Client: The target is a Listeria protein, the two component regulator three Y domain-containing protein.

Target sequence: MKKRTKKKVEKLTELIQSVEVSLKGDFLQTKCQLSIRESKSNYSFAYYVYKTGKTEAIAKSTYTDQDTHKVKLTEGGEYRVKVFVMQNDNQEVKTRTSLPIRKTQIVDI

Starting binder: SEMAERVSRTFNQALKLLRQGRFADAEKKLQQLQQMARDEQDGELQLTREDNVDFFKDQMAMAEAEAERRRRQ

This is the structural model for those sequences.
């Protein structure tokens, strides 16, 4: 029996630890987790939301100081969120894309 | 990975050129980013790099519009 199948634990040294998405009602909610504990005031966040099968993002934000984002989805389908995190003092940008999330079709009555 | 780091560097170099108003040079970097996306064989990585290109085009359009506005003043 092998207790550990990975030879090495991958070290998380990247600025963006995770981009977590969830659905609450029709709203796609995103939380960007940074791997550092310093003030978030050093960072700005932009969110681009893509629907699988479409080339252009269905929602685009500008940079803000919010490590969360919310957008209402009007169609069923598969979505992903790409976060652009800018360090304010040197303007270096790091990016990370969420795992995909599927919204079921909206049923009208 | 080395390729992911190279893509990140090229992306940031392109953004820096936009901030400096060097649009011809930024266009050349955009072409590099597009080629990196076309050369990627992994479909998920290709999409991620195409999404970077999409963002960069928006940033370039905004920077060009701002530069044009300043020239008219």
């Amino acid at each position: 029996m092998k207790k550990r199948t990975k030879k090495k634990v991958e070290k998380l040294t990247e600025l963006i630890q995770s981009v977590e998405v969830s659905l609450k009602g029709d709203f796609l909610q995103t939380k960007c987790q940074l791997s550092i504990r310093e003030s978030k005031s050093n960072y700005s966040f932009a969110y681009y939301v893509y629907k699988t099968g479409k080339t252009e993002a269905i929602a685009k934000s500008t940079y803000t100081d919010q490590d969360t984002h919310k957008v209402k989805l009007t169609e069923g389908g598969e979505y992903r969120v790409k976060v652009f995190v800018m360090q304010n003092d040197n303007q270096e940008v790091k990016t990370r894309t969420s795992l995909p999330i599927r919204k079921t079709q909206i049923v009208d009555i | 990975s080395e390729m992911a780091e190279r893509v990140s560097r090229t992306f940031n170099q392109a953004l820096k050129l936009l901030r400096q108003g060097r649009f011809a040079d930024a266009e050349k970097k955009l072409q590099q980013l597009q080629q990196m996306a076309r050369d990627e064989q992994d479909g998920e990585l290709q999409l991620t790099r195409e999404d970077n290109v999409d963002f960069f085009k928006d940033q370039m359009a905004m920077a060009e519009a701002e530069a044009e506005r300043r020239r008219r003043q």

Consultant: Every structure and every effect on binding here is a computational prediction, not a measurement.

Client: The binder's Arg19, on helix 1, rests against the target's Gln91 and hydrogen-bonds to it. Would you expect R19H to loosen the binder's hold?

Consultant: No, the predicted hold is about the same. Histidine still touches Gln91 without the hydrogen bond, which suggests that bond adds little. The starting binder remains the reference, the best design so far and the basis for the next variant.

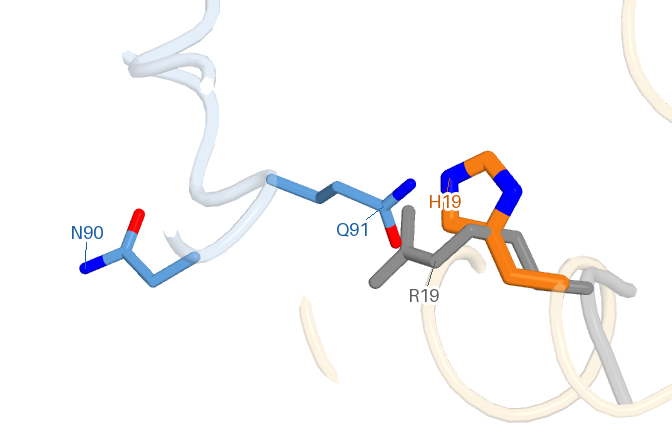
R19H is shown with the old side chain in gray, the new one in orange, and the target's Asn90 and Gln91 in blue. Here and below, any dashes link polar atoms that lie close in one sampled model; a bond that most other predictions lack is treated as absent in the text.

Client: On helix 3, the binder's Phe55 nestles among the target's Tyr48, Tyr63 and Phe84. Does F55M reduce affinity?

Consultant: Yes, predicted affinity falls sharply, and the binder can no longer be placed reliably on the target. A flexible methionine probably cannot replace a flat, rigid ring among those aromatic side chains.

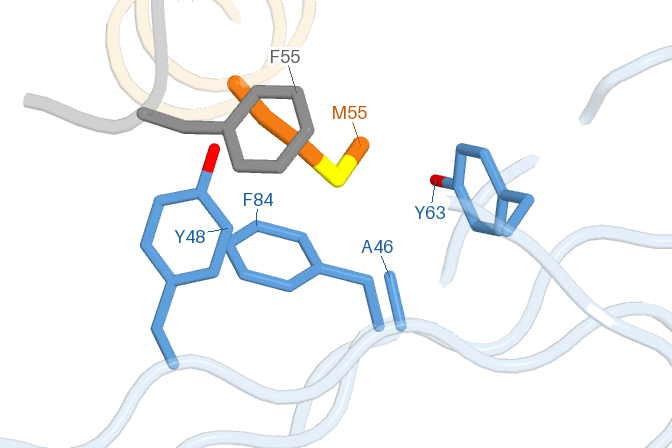
F55M is shown with the target's Ala46, Tyr48, Tyr63 and Phe84.

Client: The binder's Ser8 only grazes the target's Val93 and Lys94. What does S8W do when paired with F55M at the aromatic cluster?

Consultant: The pair greatly impairs predicted binding and leaves no dependable arrangement to inspect. F55M does that alone, so tryptophan offers no rescue, though its own effect is unknown.

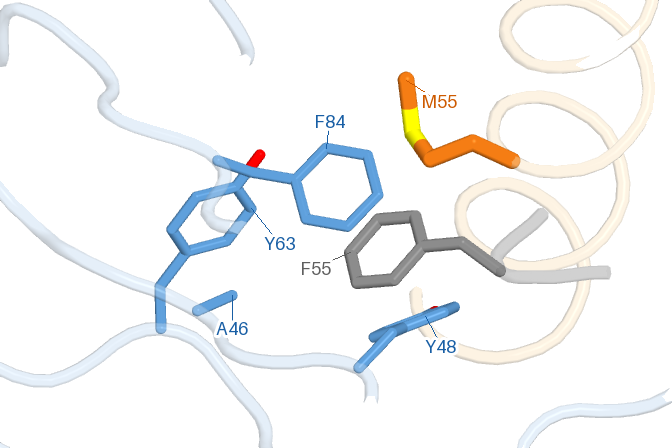
The F55M change of this pair appears beside the target's Tyr48, Tyr63 and Phe84.

Client: The binder's Asp58 lies against the target's Tyr48 and Lys60, hydrogen-bonding to the first and forming a salt bridge with the second. Does D58L, together with F55W, raise, lower or preserve binding?

Consultant: It lowers predicted binding steeply, and the binder's placement becomes uncertain. Tryptophan may be too large for the space Phe55 fills, and leucine cannot pair with a charge. Either change, or both, could be responsible.

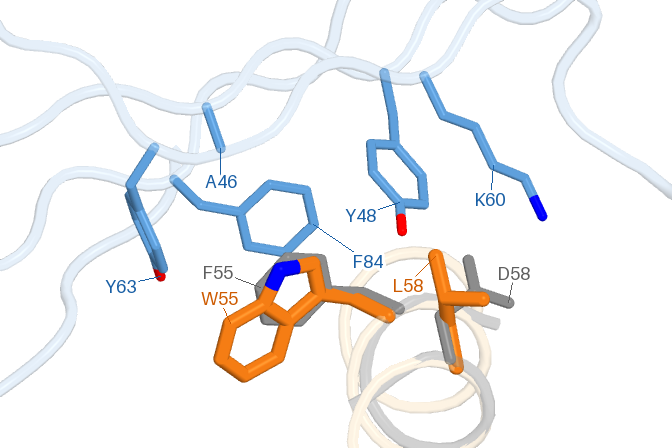
F55W and D58L are laid onto the earlier design's pose, near the target's Tyr48, Lys60, Tyr63 and Phe84.

Client: Is the binder improved by F55L, which puts a branched side chain where the ring meets the target's aromatics?

Consultant: It appears not; computed binding is far worse, with no convincing docked position. Leucine is hydrophobic too, so I infer that this site needs the shape of phenylalanine as well as its greasiness.

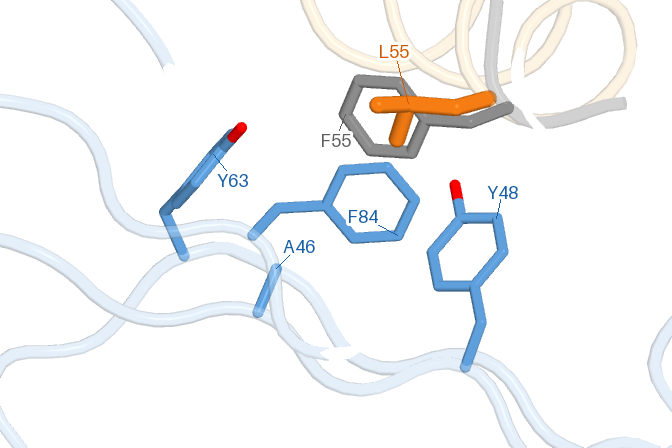
F55L is drawn among the target's Ala46, Tyr48, Tyr63 and Phe84.

Client: Take R19Y with D58V, altering the binder's contacts with the target's Gln91 and with its Tyr48 and Lys60. Does that variant gain or lose affinity against the reference?

Consultant: It loses a great deal of predicted affinity. Tyr19 and Val58 touch the same partners, but the hydrogen bonds and salt bridge are gone. The binder's Phe11 also parts from the target's Val93, and its Asn12 from Glu92. Losing the charge opposite Lys60 is a plausible cause, but tyrosine could contribute.

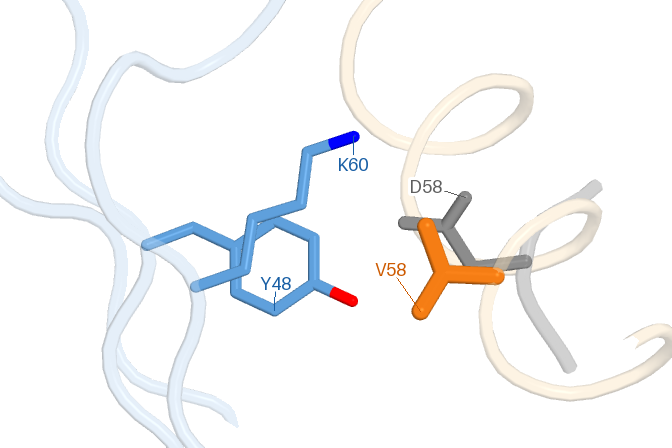
D58V is shown facing the target's Tyr48 and Lys60.

Client: The backbone of the binder's Thr48, on helix 3, hydrogen-bonds to the target's Lys82. Would you expect T48W to loosen the hold?

Consultant: Yes, the modelled hold loosens greatly. Trp48 makes a hydrogen bond to the target's Thr95, and the link to Lys82 disappears. The bulky ring may keep this part of the helix from seating well on the target's strands.

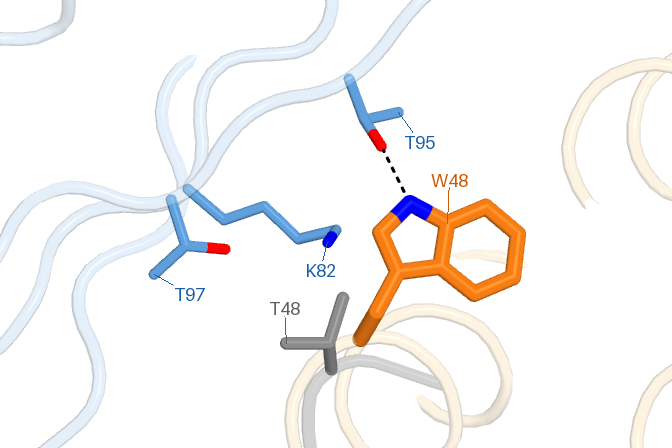
T48W appears with the target's Lys82, Thr95 and Thr97.

Client: On helix 1, the binder's Asn12 touches the target's Glu92 and Val93 and hydrogen-bonds to the Val93 backbone. On helix 3, its Asp51 meets the target's Tyr50 and Lys82, bonds to Tyr50 through its own backbone, and forms a salt bridge with Arg80. Do N12Y and D51E together reduce affinity?

Consultant: Yes, predicted affinity drops sharply, and no trustworthy complex emerges. Both side chains grow, so crowding is possible, but their effects cannot be separated.

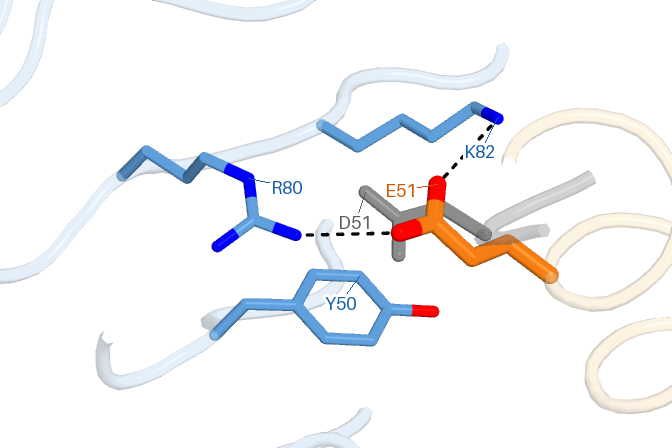
D51E is drawn beside the target's Tyr50, Arg80 and Lys82.

Client: The binder's Ala14, on helix 1, has no lasting contact with the target. Explain what A14G does to binding.

Consultant: It enhances predicted binding, so A14G enters the reference. Gly14 makes no consistent contact either, and glycine usually destabilizes helices. The contacts do not explain this gain.

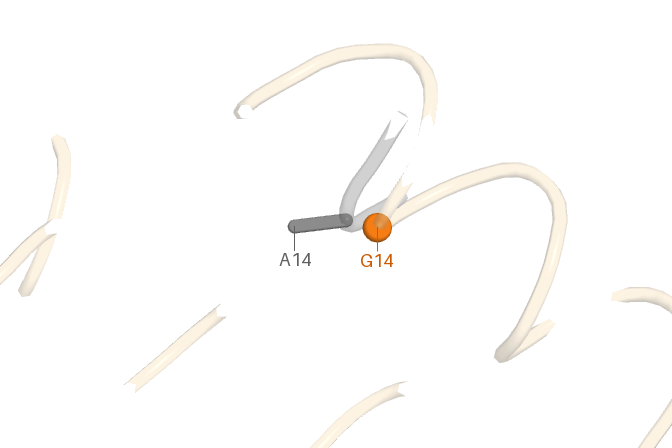
A14G is shown with no target residue near enough to draw.

Client: Now combine D51P with F55L, replacing the binder's aspartate beside the target's Tyr50, Arg80 and Lys82, and its ring in the aromatic cluster. Does that raise, lower or preserve binding?

Consultant: It lowers computed binding severely, leaving the binder without a clear position. Proline may distort helix 3, but F55L is already very damaging alone in the starting binder, so proline's share is unknown.

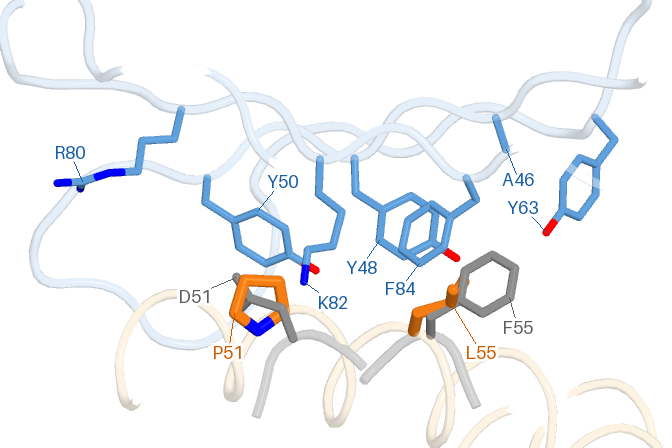
D51P and F55L appear with the target's Tyr48, Tyr50, Tyr63, Arg80, Lys82 and Phe84.

Client: Is the binder improved by D51Q, at that same aspartate, which touches the target's Tyr50 and Lys82 and pairs with Arg80?

Consultant: It appears so; predicted binding strengthens, and D51Q joins A14G in the reference. Gln51 still lies against Tyr50 and Lys82 but gives up the salt bridge, while the binder's Arg19 gains a hydrogen bond to the backbone of the target's Gln91. A neutral side chain may be easier to bury beside Tyr50 than a charged one.

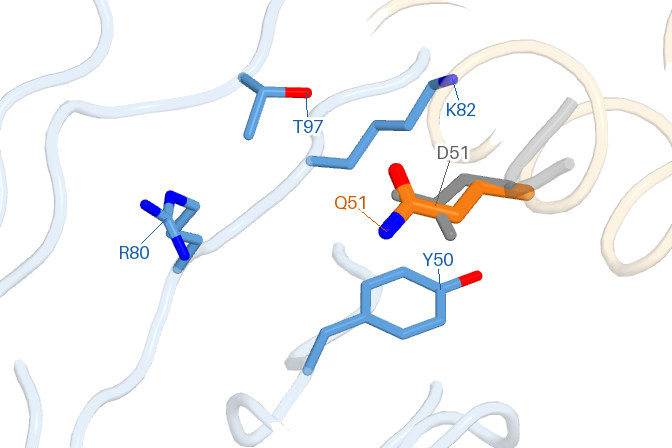
D51Q is shown near the target's Tyr50, Arg80, Lys82 and Thr97.

Client: In this reference, the binder's Asn12 touches the target's Glu92 and bonds to the Val93 backbone. Does the N12L variant gain or lose affinity?

Consultant: It loses heavily in the prediction, and where it docks is unresolved. Leucine is close to asparagine in size, but its side chain cannot hydrogen-bond. The target's backbone probably needs a polar partner here.

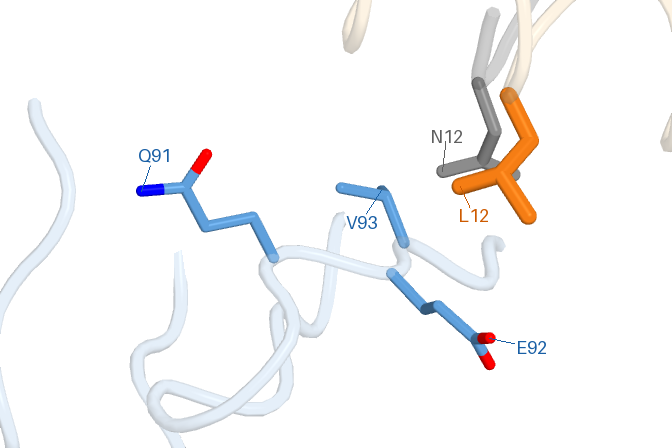
N12L is drawn with the target's Gln91, Glu92 and Val93.

Client: The binder's Thr48 has its backbone bond to the target's Lys82. Its Asp54, also on helix 3, hydrogen-bonds to the target's Tyr50 and forms a salt bridge with Lys60. Would you expect T48D with D54E to loosen the hold?

Consultant: No, the predicted hold tightens, and both changes pass into the reference. Asp48 keeps the backbone bond and adds a salt bridge to Lys82. Glu54 retains the aspartate's interactions, settles against the target's Tyr48, Glu56 and Lys60, and hydrogen-bonds to the Ala57 backbone. The added charge pair and the longer reach could each help, but neither can be credited alone.

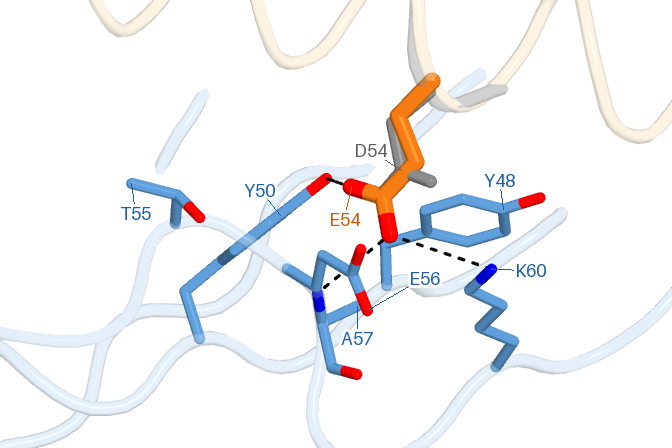
D54E appears among the target's Tyr48, Tyr50, Glu56, Ala57 and Lys60.

Client: The binder's Asn12 now touches the target's Glu92 and Val93, still bonding to the latter's backbone. Does N12T reduce affinity?

Consultant: No, it leaves expected affinity about as it is, and the reference stands. Thr12 keeps the hydrogen bond and the Glu92 contact, though it no longer nestles against Val93. The binder's Lys16 reaches the target's Gln91 and the Asn90 backbone, while its Arg19 trades the Gln91 backbone bond for contact with the target's Met86. Set beside leucine, threonine suggests that a small hydrogen-bonding side chain is what matters.

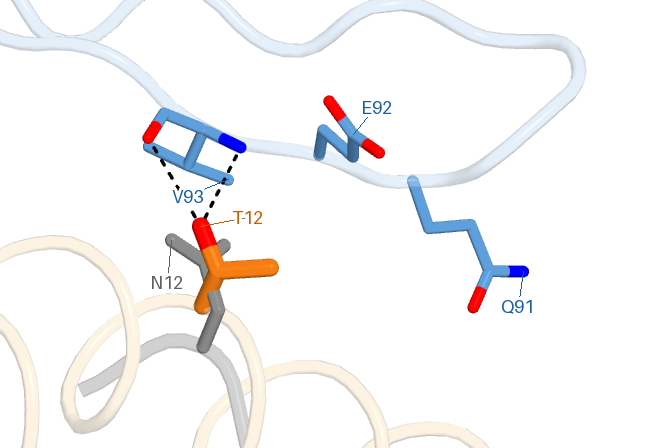
N12T is shown beside the target's Gln91, Glu92 and Val93.

Client: The binder's Asn52, on helix 3, hydrogen-bonds to the target's Lys82. What does N52M do to binding?

Consultant: It leaves modelled binding essentially unchanged and is not kept. Met52 leans on the target's Thr95 instead, and the binder's Asp48 loses its backbone bond to Lys82. The new packing may offset the lost bonds, or they may contribute little.

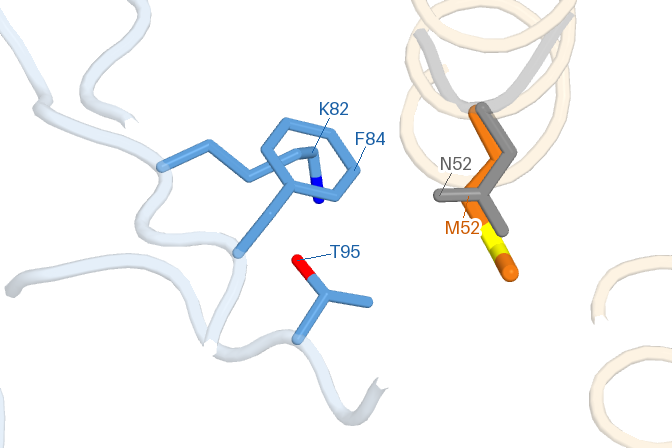
N52M is drawn with the target's Lys82, Phe84 and Thr95.

Client: The binder's Gln51 rests on the target's Tyr50 in the current reference. Does Q51Y raise, lower or preserve binding?

Consultant: It roughly preserves predicted binding, so Gln51 stays. Tyr51 contacts both Tyr50 and Lys82. The binder's Arg19 and Asp48 gain hydrogen bonds to the target's Gln91 and Thr97, respectively, and its Glu44 pairs with Arg80, while its Asn12 loses packing against Val93. There seems to be room for a larger neutral residue, but the new contacts bring no clear benefit.

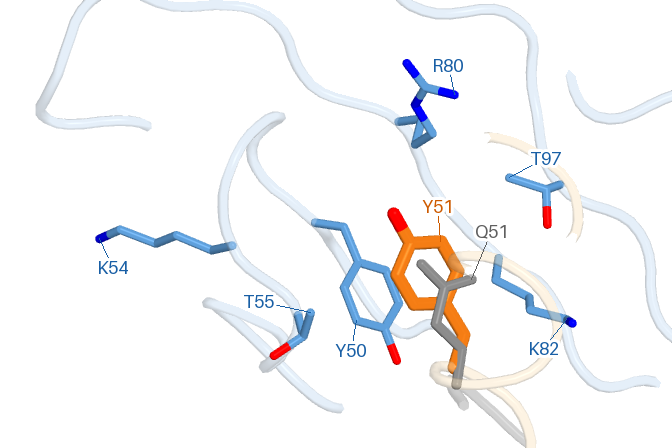
Q51Y appears near the target's Tyr50, Arg80, Lys82 and Thr97.

Client: The binder's Asp58 hydrogen-bonds to the target's Tyr48 and sits against Lys60 in a salt bridge. Is the binder improved by D58E?

Consultant: It appears not; predicted binding hardly changes, and Asp58 remains. Glu58 keeps its hold on Lys60 but drops the Tyr48 bond, while the binder's Glu54 gains packing against the target's Tyr50. The negative charge probably matters more than that hydrogen bond.

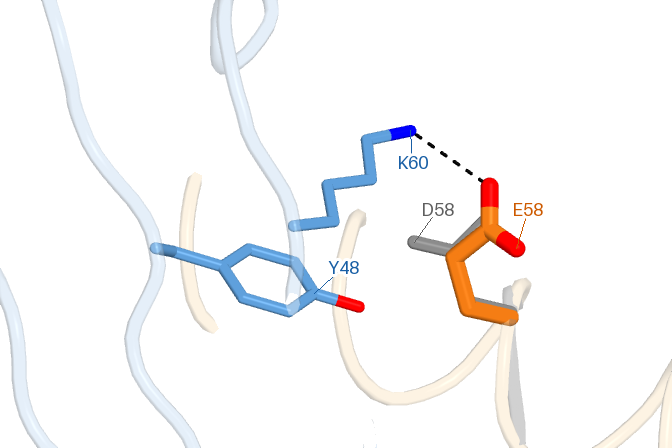
D58E is shown opposite the target's Tyr48 and Lys60.

Client: The binder's Phe11, on helix 1, presses against the target's Phe84 and Val93. Does the F11L variant gain or lose affinity?

Consultant: Neither; computed affinity is about the same, and the reference keeps Phe11. Leu11 has no persistent target contact, while the binder's Arg19 adds a hydrogen bond to the target's Gln91. This ring seems much less important than Phe55.

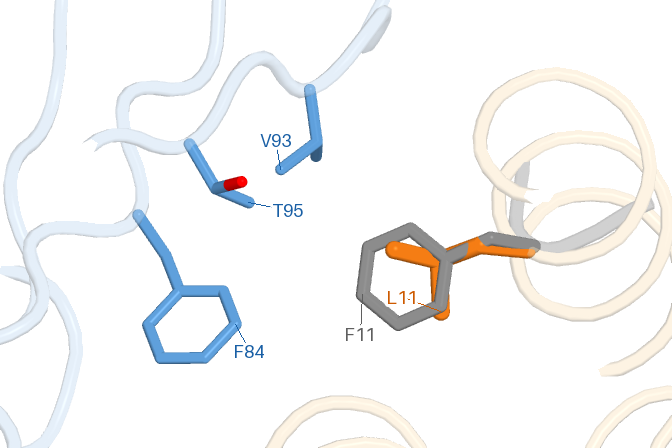
F11L is drawn beside the target's Phe84, Val93 and Thr95.

Client: The binder's Met62, on helix 3, just brushes the target's Thr62. Would you expect M62S to loosen the hold?

Consultant: No, the predicted hold is much the same, and the change is not carried forward. Ser62 makes no regular contact, which fits a position on the fringe of the interface.

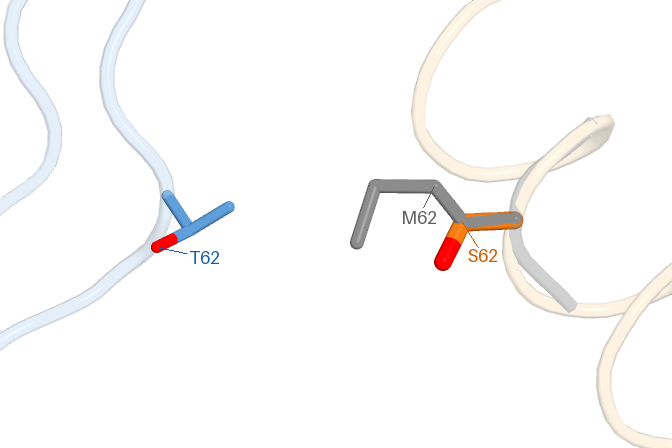
M62S appears with the target's Thr62.

Client: Which design comes out best overall?

Consultant: The one carrying A14G, T48D, D51Q and D54E. It is predicted to bind far better than the starting binder, and its interface is modelled with confidence.

Its sequence is: SEMAERVSRTFNQGLKLLRQGRFADAEKKLQQLQQMARDEQDGELQLDREQNVEFFKDQMAMAEAEAERRRRQ

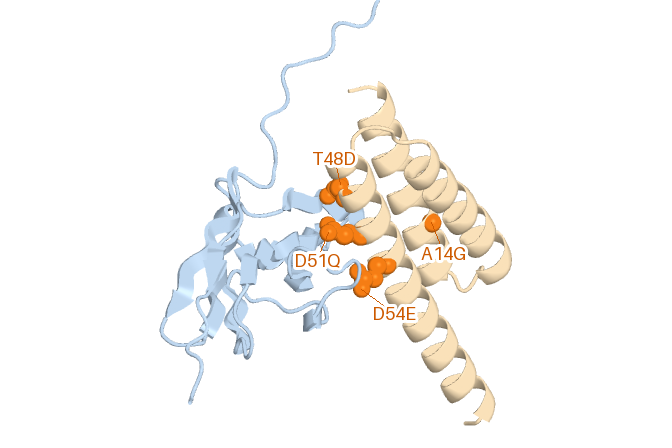
The whole final complex is shown with the target in pale blue, the binder in pale orange, and the side chains that differ from the start as orange spheres.

Client: What does this target want from a binder?

Consultant: The predictions favor phenylalanine at binder position 55, set among the target's Tyr48, Tyr63 and Phe84. They also favor a small polar residue at 12, asparagine or threonine, to hydrogen-bond to the target's Val93 backbone.

Along helix 3, they favor acidic side chains facing the target's lysines: aspartate or glutamate at 58 for Lys60, and Asp48 with Glu54, supported only as a pair, for Lys82 and Lys60. Position 51 does best with neutral glutamine or tyrosine against the target's Tyr50. Glycine is preferred to alanine at 14 for no evident reason, while 11, 19, 52 and 62 each tolerate the single substitution tried.

The predictions argue against methionine or leucine at 55, leucine at 12 and tryptophan at 48. Hydrophobic residues at 58, tryptophan at 55, tyrosine at 12, and proline or glutamate at 51 also deserve caution, though they appear only in combined variants.